Engineer: The target is a thioredoxin from an unclassified Chloroflexota bacterium: MIELTQDNFNKFLSESELPVMVEFGAEWCVPCKRLEPELEKLASQWQNKMVLGHINVDQDADIAAQYMVMGVPTVILIKDGELKERVTGYKSLQSLMDIFGLYLD

The starting binder is a nanobody, numbered sequentially along its chain: QVQLQESGGGSVQPGGSLTLSCAASGYTFGILATGWFRQAPGKENEGVAAITSDGRTTTYADSVKGRFTISRDNAKDTVYLRMNSLKPEDTAIYYCASVKRIPVTGRLAFYWGQGTQVTVSS

This is the structural model for those sequences.
């Protein structure tokens, strides 16, 4: 996962021609630690179809607030500059594929 | 430090309407946004709608756009979800959630209510 911050987030979004998936997490978040291996598997399976980033909500709270992140983990997908999908809480690899696969065409 | 209390749930027939309320209490200074999530039996939690504390930005899940409206009354620290044209698929426990910036540290804190049941059945 690519680490995103206030300093690189907007540039990262503007330069990506692929859908951008962003996981909002925190060091204290136990479900985040379960989810992140699933996201790495997803990114491996969807190589060249999307880009996966991570935001630490304790370090970059303003970005989390901008996207109305209400809990961690939260995963969003941004395509063509628009927020297309949001999930909160742990999701299995299959659930992630079912939810977000609709936007990869 | 923040307590969220949902109300307004119940049973209705398809096509009916309900309005949910989420009252915030405790130390509510610094709340940035409040929203609604739902979980149906055997399904994962999904976001329904959210509104910023200044009321200027709202977001909705595609499945509820045009049927649900989120609003807020800051004098009462209360957020409302007006649900019209209800369908059996809307049956779920609805949870209110808020995100707050802690003034001293600048970190985010997340608060969830206990949930209110909405049942839509013929």
């Amino acid at each position: 996962m690519i680490e995103l911050t206030q300093d690189n987030f907007n540039k990262f979004l503007s330069e990506s021609e692929l859908p951008v998936m962003v996981e909002f997490g925190a060091e204290w978040c136990v479900p985040c630690k379960r989810l992140e291996p699933e996201l790495e598997k997803l990114a491996s399976q969807w190589q060249n179809k999307m880009v996966l980033g991570h935001i630490n909500v304790d370090q970059d709270a303003d970005i989390a607030a901008q996207y109305m992140v209400m809990g961690v983990p939260t995963v969003i997908l941004i395509k063509d500059g628009e927020l297309k999908e949001r999930v909160t809480g742990y999701k299995s690899l299959q659930s992630l594929m079912d939810i977000f696969g609709l936007y990869l065409d | 430090q923040v307590q969220l209390q949902e109300s307004g749930g119940g049973s209705v027939q398809p096509g009916g309407s309900l309005t949910l309320s989420c009252a915030a209490s405790g130390y509510t200074f610094g709340i940035l946004a409040t929203g609604w999530f739902r979980q149906a039996p055997g399904k994962e939690n999904e976001g329904v709608a959210a509104i910023t504390s200044d009321g200027r930005t709202t977001t909705y899940a595609d499945s509820v756009k045009g049927r649900f409206t989120i609003s807020r009354d800051n004098a009462k620290d209360t957020v409302y979800l007006r649900m019209n044209s209800l369908k059996p698929e809307d049956t779920a426990i609805y949870y209110c959630a808020s995100v707050k910036r802690i003034p001293v540290t600048g970190r985010l804190a997340f608060y969830w209510g206990q949930g209110t049941q909405v049942t839509v059945s013929s």

Where do they meet?

Analyst: On a largely nonpolar patch of the target: Ala61, Ala64 and Ala65 in a helical stretch, with loop residues Trp28, Val57, Asp58 and Met68 through Val72. The binder's Ala33, Phe37, Val99 and Phe110 gather around target Met70, while CDR2 covers Met68. Every structure here, like every gain, loss or tie, is computed rather than measured.

Engineer: The opening round pairs A50I with F110S. Is binding up, down or flat?

Analyst: Down, by prediction. In the starting binder, Ala50 in CDR2 rests against target Met68, and Phe110 in CDR3 spreads across target Trp28 and Val69 through Val72. The variant has no reliable pose. Losing the ring or crowding position 50 could each hurt, and this pair cannot separate them.

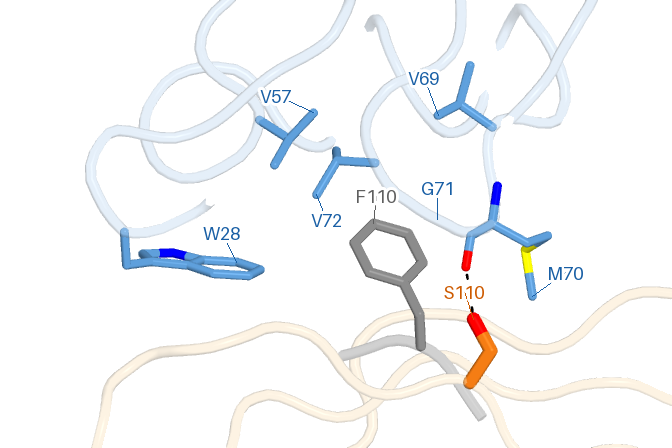
The F110S site with target Trp28, Val57 and Val69 through Val72, showing the old side chain in gray, the new in orange and target residues in blue. Here and below, any dashes link polar atoms that lie close in one sampled model; the description keeps to bonds found in a majority of the models.

Engineer: How would you classify binding after L108I: increased, decreased or unchanged?

Analyst: Essentially unchanged in the prediction. Leu108 in CDR3 touches target Ala61; isoleucine adds Val57 and a backbone hydrogen bond to Asp58. The pose shifts, gaining packing elsewhere but losing binder Arg101's salt bridge to target Asp62 and binder Asn45's backbone hydrogen bond to target Lys91. These changes may cancel, and the starting design remains the current lead.

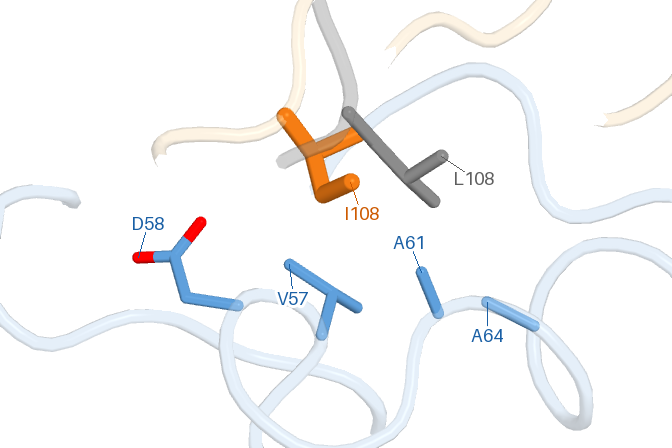
L108I beside target Val57, Asp58, Ala61 and Ala64.

Engineer: Might F110S alone be expected to bind more poorly?

Analyst: Yes, poorer binding is expected. The variant cannot be placed with confidence, but a small, polar serine presumably cannot cover the nonpolar surface that the ring occupies around target Trp28 and Met70. This mutation is harmful without A50I, whose own effect stays unknown.

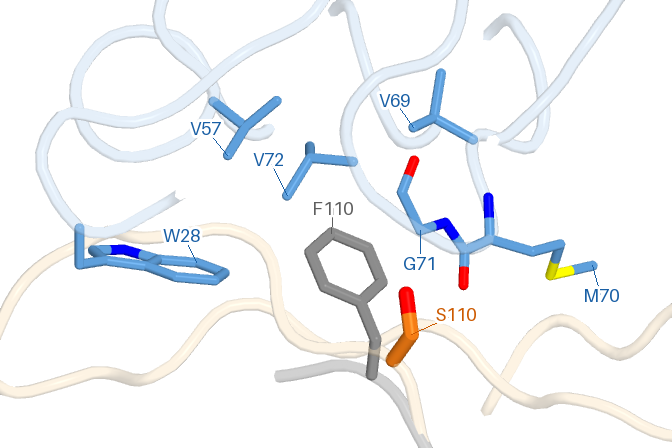
F110S overlaid on the earlier design's pose, with target Trp28, Val57 and Val69 through Val72.

Engineer: Does V99M cost us anything in binding?

Analyst: No, it gains predicted binding and becomes the current lead. Val99 in CDR3 contacts target Met70, whereas methionine also reaches Ala61, Ala64 and Ala65. Its longer, flexible chain plausibly fills space over those small alanines.

The pose moves too. Binder Arg101 trades its salt bridge for a hydrogen bond to the backbone of target Asp58, and binder Phe37 picks up target Met68. The gain comes despite lost contacts with target Lys91 and Val69, and despite binder Asp62 approaching the like-charged target Glu82.

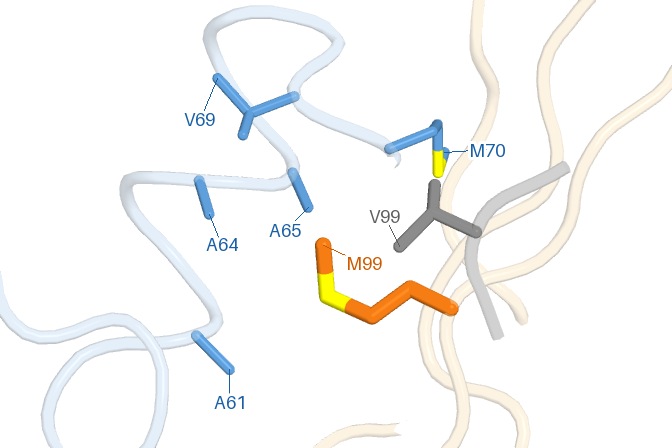
V99M with target Ala61, Ala64, Ala65, Val69 and Met70.

Engineer: Adding G106A, is binding up, down or flat?

Analyst: Up, as modelled, so it is carried forward. This CDR3 position only grazes target Asp58 with either residue, so the contacts don't explain the gain. Replacing glycine may limit the loop's flexibility and favor its bound shape.

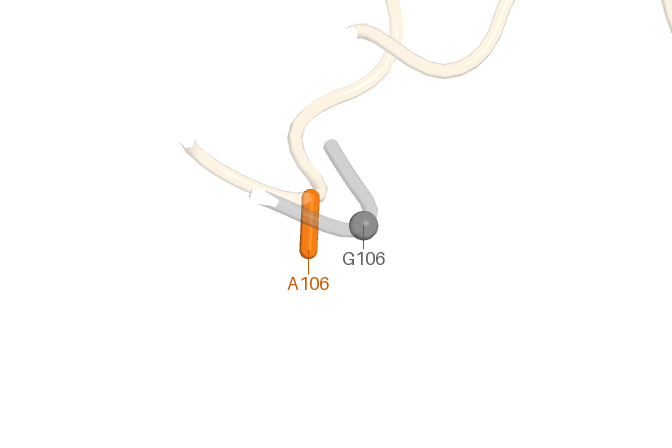
G106A, with no target residue near enough to be drawn.

Engineer: Classify A50S together with A97L: is binding increased, decreased or unchanged?

Analyst: Greatly decreased in the prediction, so neither is kept. In the current lead, Ala50 only brushes target Ala65 and Met68, while Ala97 in CDR3 sits against target Met70. No dependable pose emerges for the variant. Leucine might crowd Met70, or serine might suit its nonpolar neighbors poorly, but neither is tested alone.

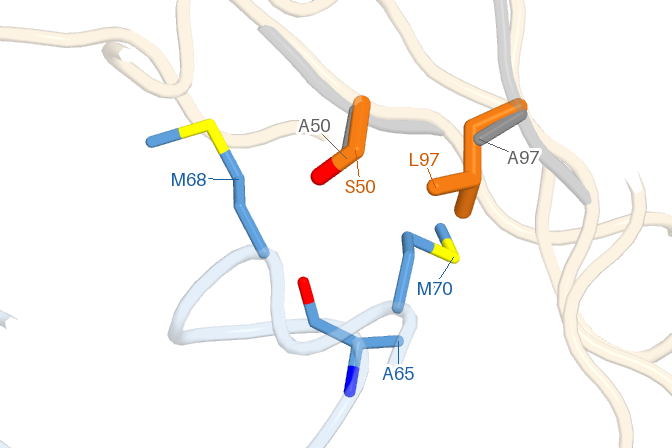
A50S and A97L overlaid on the earlier design's pose, with target Ala65, Met68 and Met70.

Engineer: Might a variant with F29D and G35A bind more poorly?

Analyst: No; it is predicted to bind better, and both CDR1 mutations join the current lead. Gly35 scarcely reaches target Met70, whereas alanine's methyl group settles against it. Binder position 29 has no consistent target contact before or after. Filling a small gap beside Met70 is an attractive explanation, though the credit belongs to the pair.

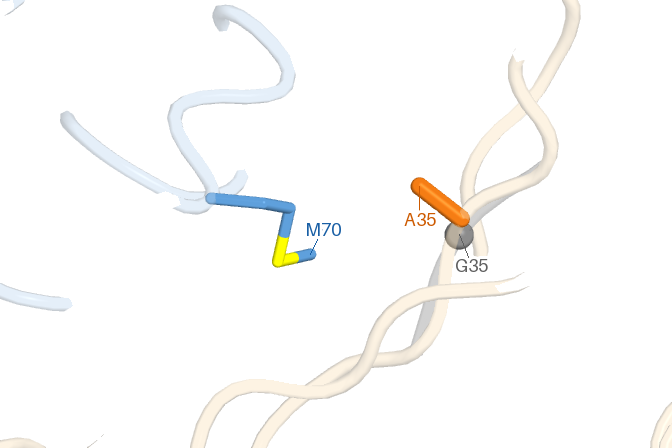
G35A next to target Met70.

Engineer: Does M99F cost us any binding?

Analyst: Yes, a large loss is predicted, and methionine stays. Binder Met99 lies against target Ala64, Ala65 and Met70; with phenylalanine, the complex has no trustworthy pose. Both residues are hydrophobic, so shape probably matters: a rigid ring may not fit where a flexible chain does.

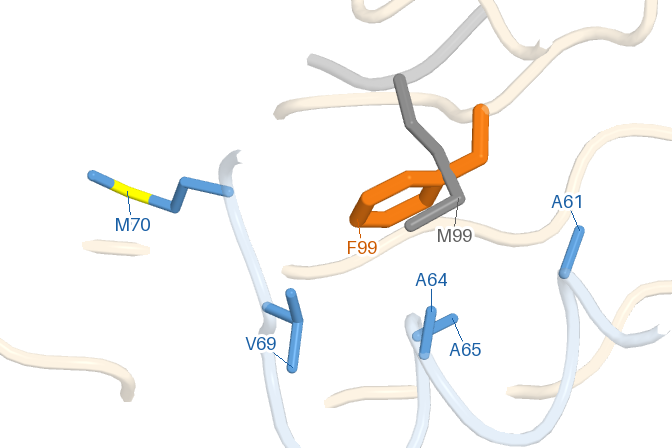
M99F among target Ala61, Ala64, Ala65, Val69 and Met70.

Engineer: Up, down or flat after L108K?

Analyst: Predicted binding goes down. In the current lead, Leu108 contacts target Val57 and Ala61 and makes a backbone hydrogen bond to Asp58. Lysine adds a hydrogen bond to Asp58's backbone but gives up Val57, and binder Arg101 loses its own bond to that backbone. Although binder Met99 gains target Ala61, the site seems to prefer a nonpolar side chain, so leucine stays.

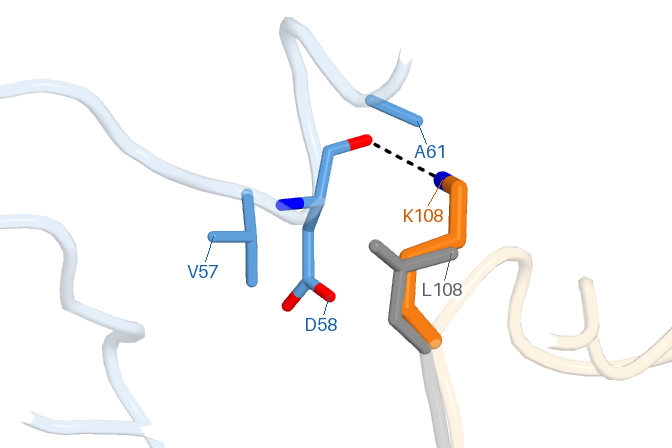
L108K with target Val57, Asp58 and Ala61.

Engineer: How do you classify the effect of M99F combined with A109E?

Analyst: Computed binding is sharply decreased. Here Phe99 can be placed, touching target Ala61 as well as methionine's partners Ala64, Ala65 and Met70, and binder Ala33 gains target Ala65. Position 109 in CDR3 makes no lasting contact either way. The contacts don't account for the loss, but it agrees with M99F alone. Touching more residues need not mean fitting better.

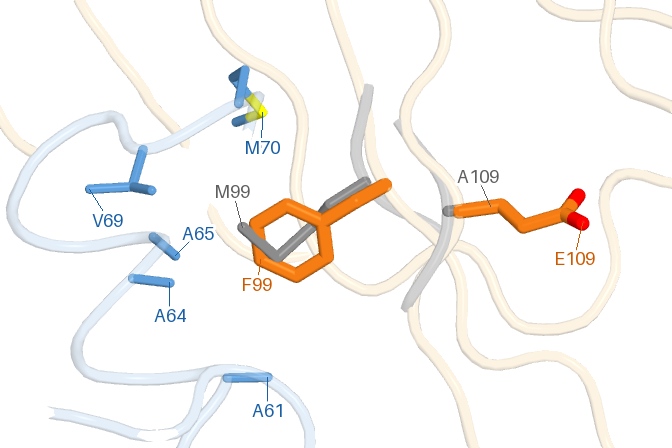
M99F and A109E, with target Ala61, Ala64, Ala65, Val69 and Met70.

Engineer: Would you expect poorer binding from A33Y with R101V?

Analyst: Yes, much poorer binding is expected. Ala33 in CDR1 lightly touches target Ala65 and Met70, and Arg101 in CDR3 bonds to the backbone of target Asp58. The variant's placement is uncertain. Tyrosine may be too bulky, and valine's side chain cannot form a hydrogen bond, so either could contribute.

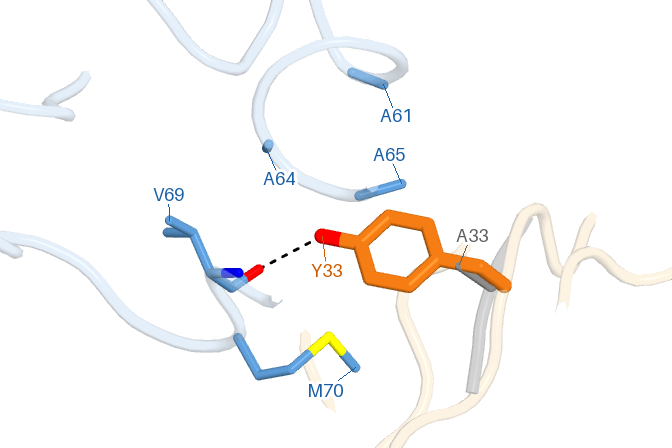
A33Y near target Ala61, Ala64, Ala65, Val69 and Met70.

Engineer: Is there a binding cost to F110A?

Analyst: Yes, a heavy one in the prediction. The current lead's Phe110 covers target Met70, Gly71 and Val72, and the alanine variant finds no convincing pose. Since nonpolar alanine and polar serine both fare badly, the likely problem is the missing ring, which can lie close over a glycine-containing loop.

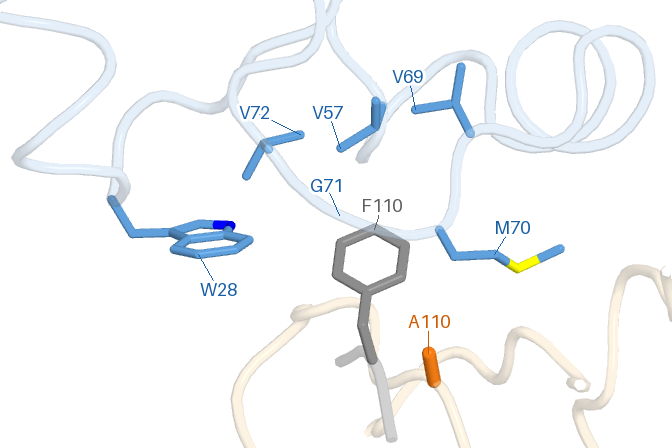
F110A with target Trp28, Val57 and Val69 through Val72.

Engineer: With A109E by itself, is binding up, down or flat?

Analyst: Flat, as computed, and the current lead stands. Neither alanine nor glutamate engages the target steadily, which probably explains why a charge is tolerated. This also points to M99F as the cause of the loss when the two are combined.

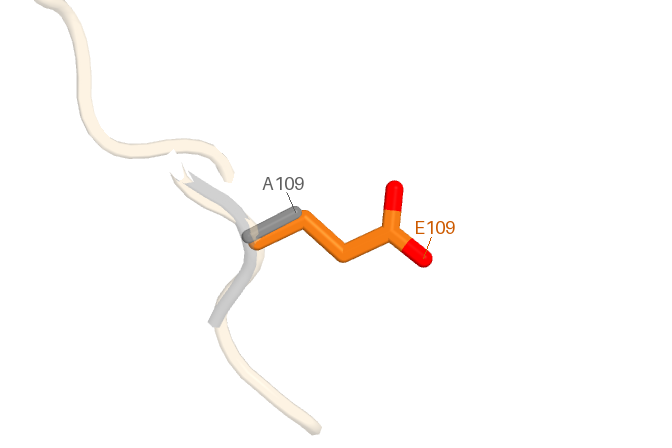
A109E, with no target residue within drawing range.

Engineer: Classify L32I plus A33P: increased, decreased or unchanged?

Analyst: Predicted binding is strongly decreased. Both CDR1 residues make only glancing contact beforehand, Leu32 with target Ala61 and Ala33 with target Ala65 and Met70, and the variant has no reliable pose. Proline restricts the backbone and removes its amide hydrogen, while isoleucine branches close to it. Either might distort the loop.

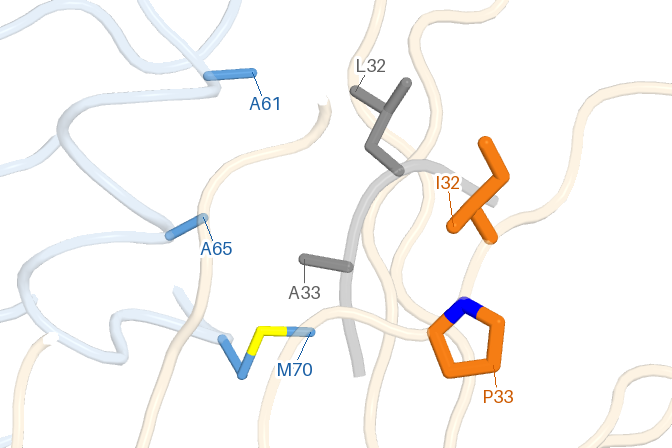
L32I and A33P beside target Ala61, Ala65 and Met70.

Engineer: Might the R101L variant bind more poorly?

Analyst: Yes, weaker binding is expected, so arginine stays. Its hydrogen bond to the backbone of target Asp58 disappears, and leucine finds no stable contact in exchange. That suggests this position benefits from a long side chain able to donate a hydrogen bond.

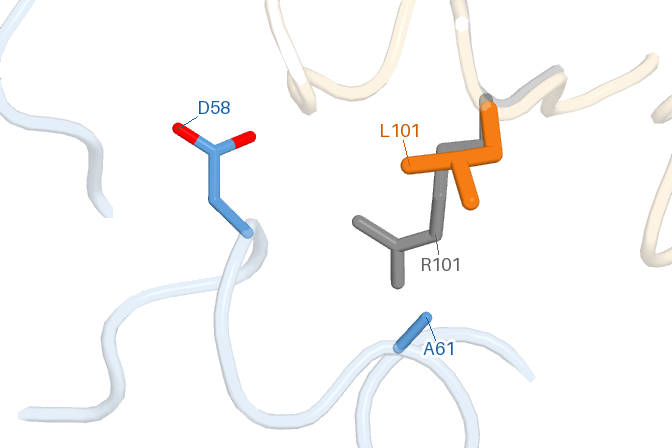
R101L with target Asp58 and Ala61.

Engineer: Does A106S cost us anything?

Analyst: No cost; modelled binding holds, though without a gain alanine is retained. Both residues merely skim target Asp58. Their similarity fits the idea that having a small side chain here steadies the loop relative to glycine.

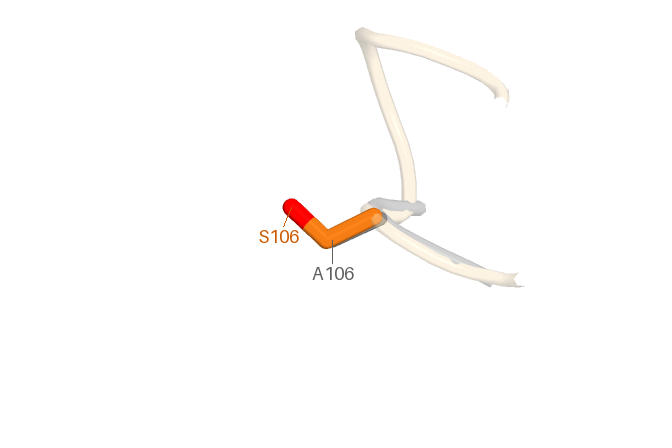
A106S, with no target residue close enough to appear.

Engineer: Up, down or flat for M99G with L108M?

Analyst: Far down, by prediction. The pose shifts, and Gly99 keeps only a faint touch on target Met70, losing Ala64 and Ala65. Binder Met108 preserves leucine's contacts with target Val57, Ala61 and Asp58. The emptied space at position 99 is the likelier cause, although neither mutation is isolated.

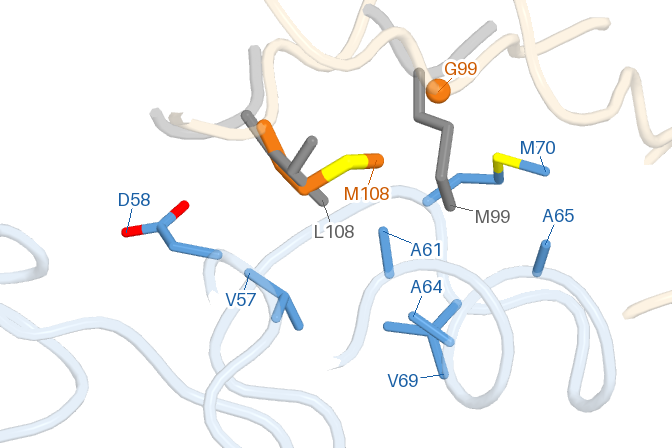
M99G and L108M with target Val57, Asp58, Ala61, Ala64, Ala65 and Met70.

Engineer: Which design comes out best overall?

Analyst: The one carrying F29D, G35A, V99M and G106A. It has a confidently modelled interface and is predicted to bind far better than the start. Its sequence is: QVQLQESGGGSVQPGGSLTLSCAASGYTDGILATAWFRQAPGKENEGVAAITSDGRTTTYADSVKGRFTISRDNAKDTVYLRMNSLKPEDTAIYYCASMKRIPVTARLAFYWGQGTQVTVSS

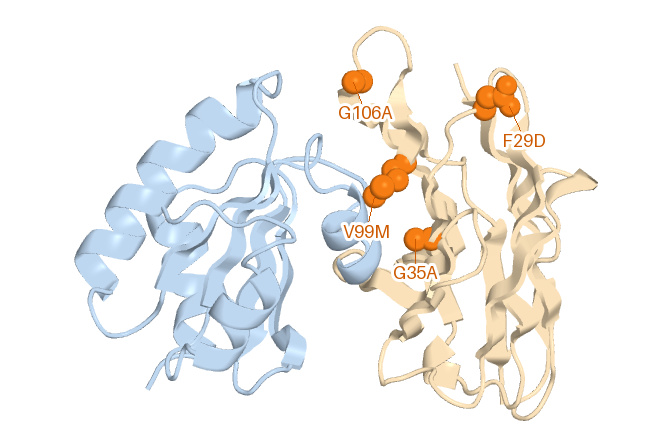
The whole final complex, with the target in pale blue, the binder in pale orange and the side chains changed by F29D, G35A, V99M and G106A as orange spheres.

Engineer: So what does this target want from a binder?

Analyst: The predictions favor a close, nonpolar enclosure of target Met70, built from binder Ala35, Phe37, Ala97, Met99, Phe110 and Trp112, with Trp112 also hydrogen bonding to Met70's backbone. Within it, they favor flexible methionine at 99 to reach the target's helical alanines, and an aromatic ring at 110 over the neighboring loop.

Around that core, they favor leucine or isoleucine at 108 against target Val57 and Ala61, arginine at 101 for the backbone of target Asp58, and alanine or serine at 106. Binder Phe37 and Thr59 cover target Met68, and binder Arg107 lies against target Trp28 and Asp58, though no round varies those positions.

They argue against shrinking binder residue 110, or placing phenylalanine at 99, lysine at 108 or leucine at 101. Glycine at 99, bulk at 33 or 97, and proline at 33 also look risky, but that evidence comes only from paired mutations.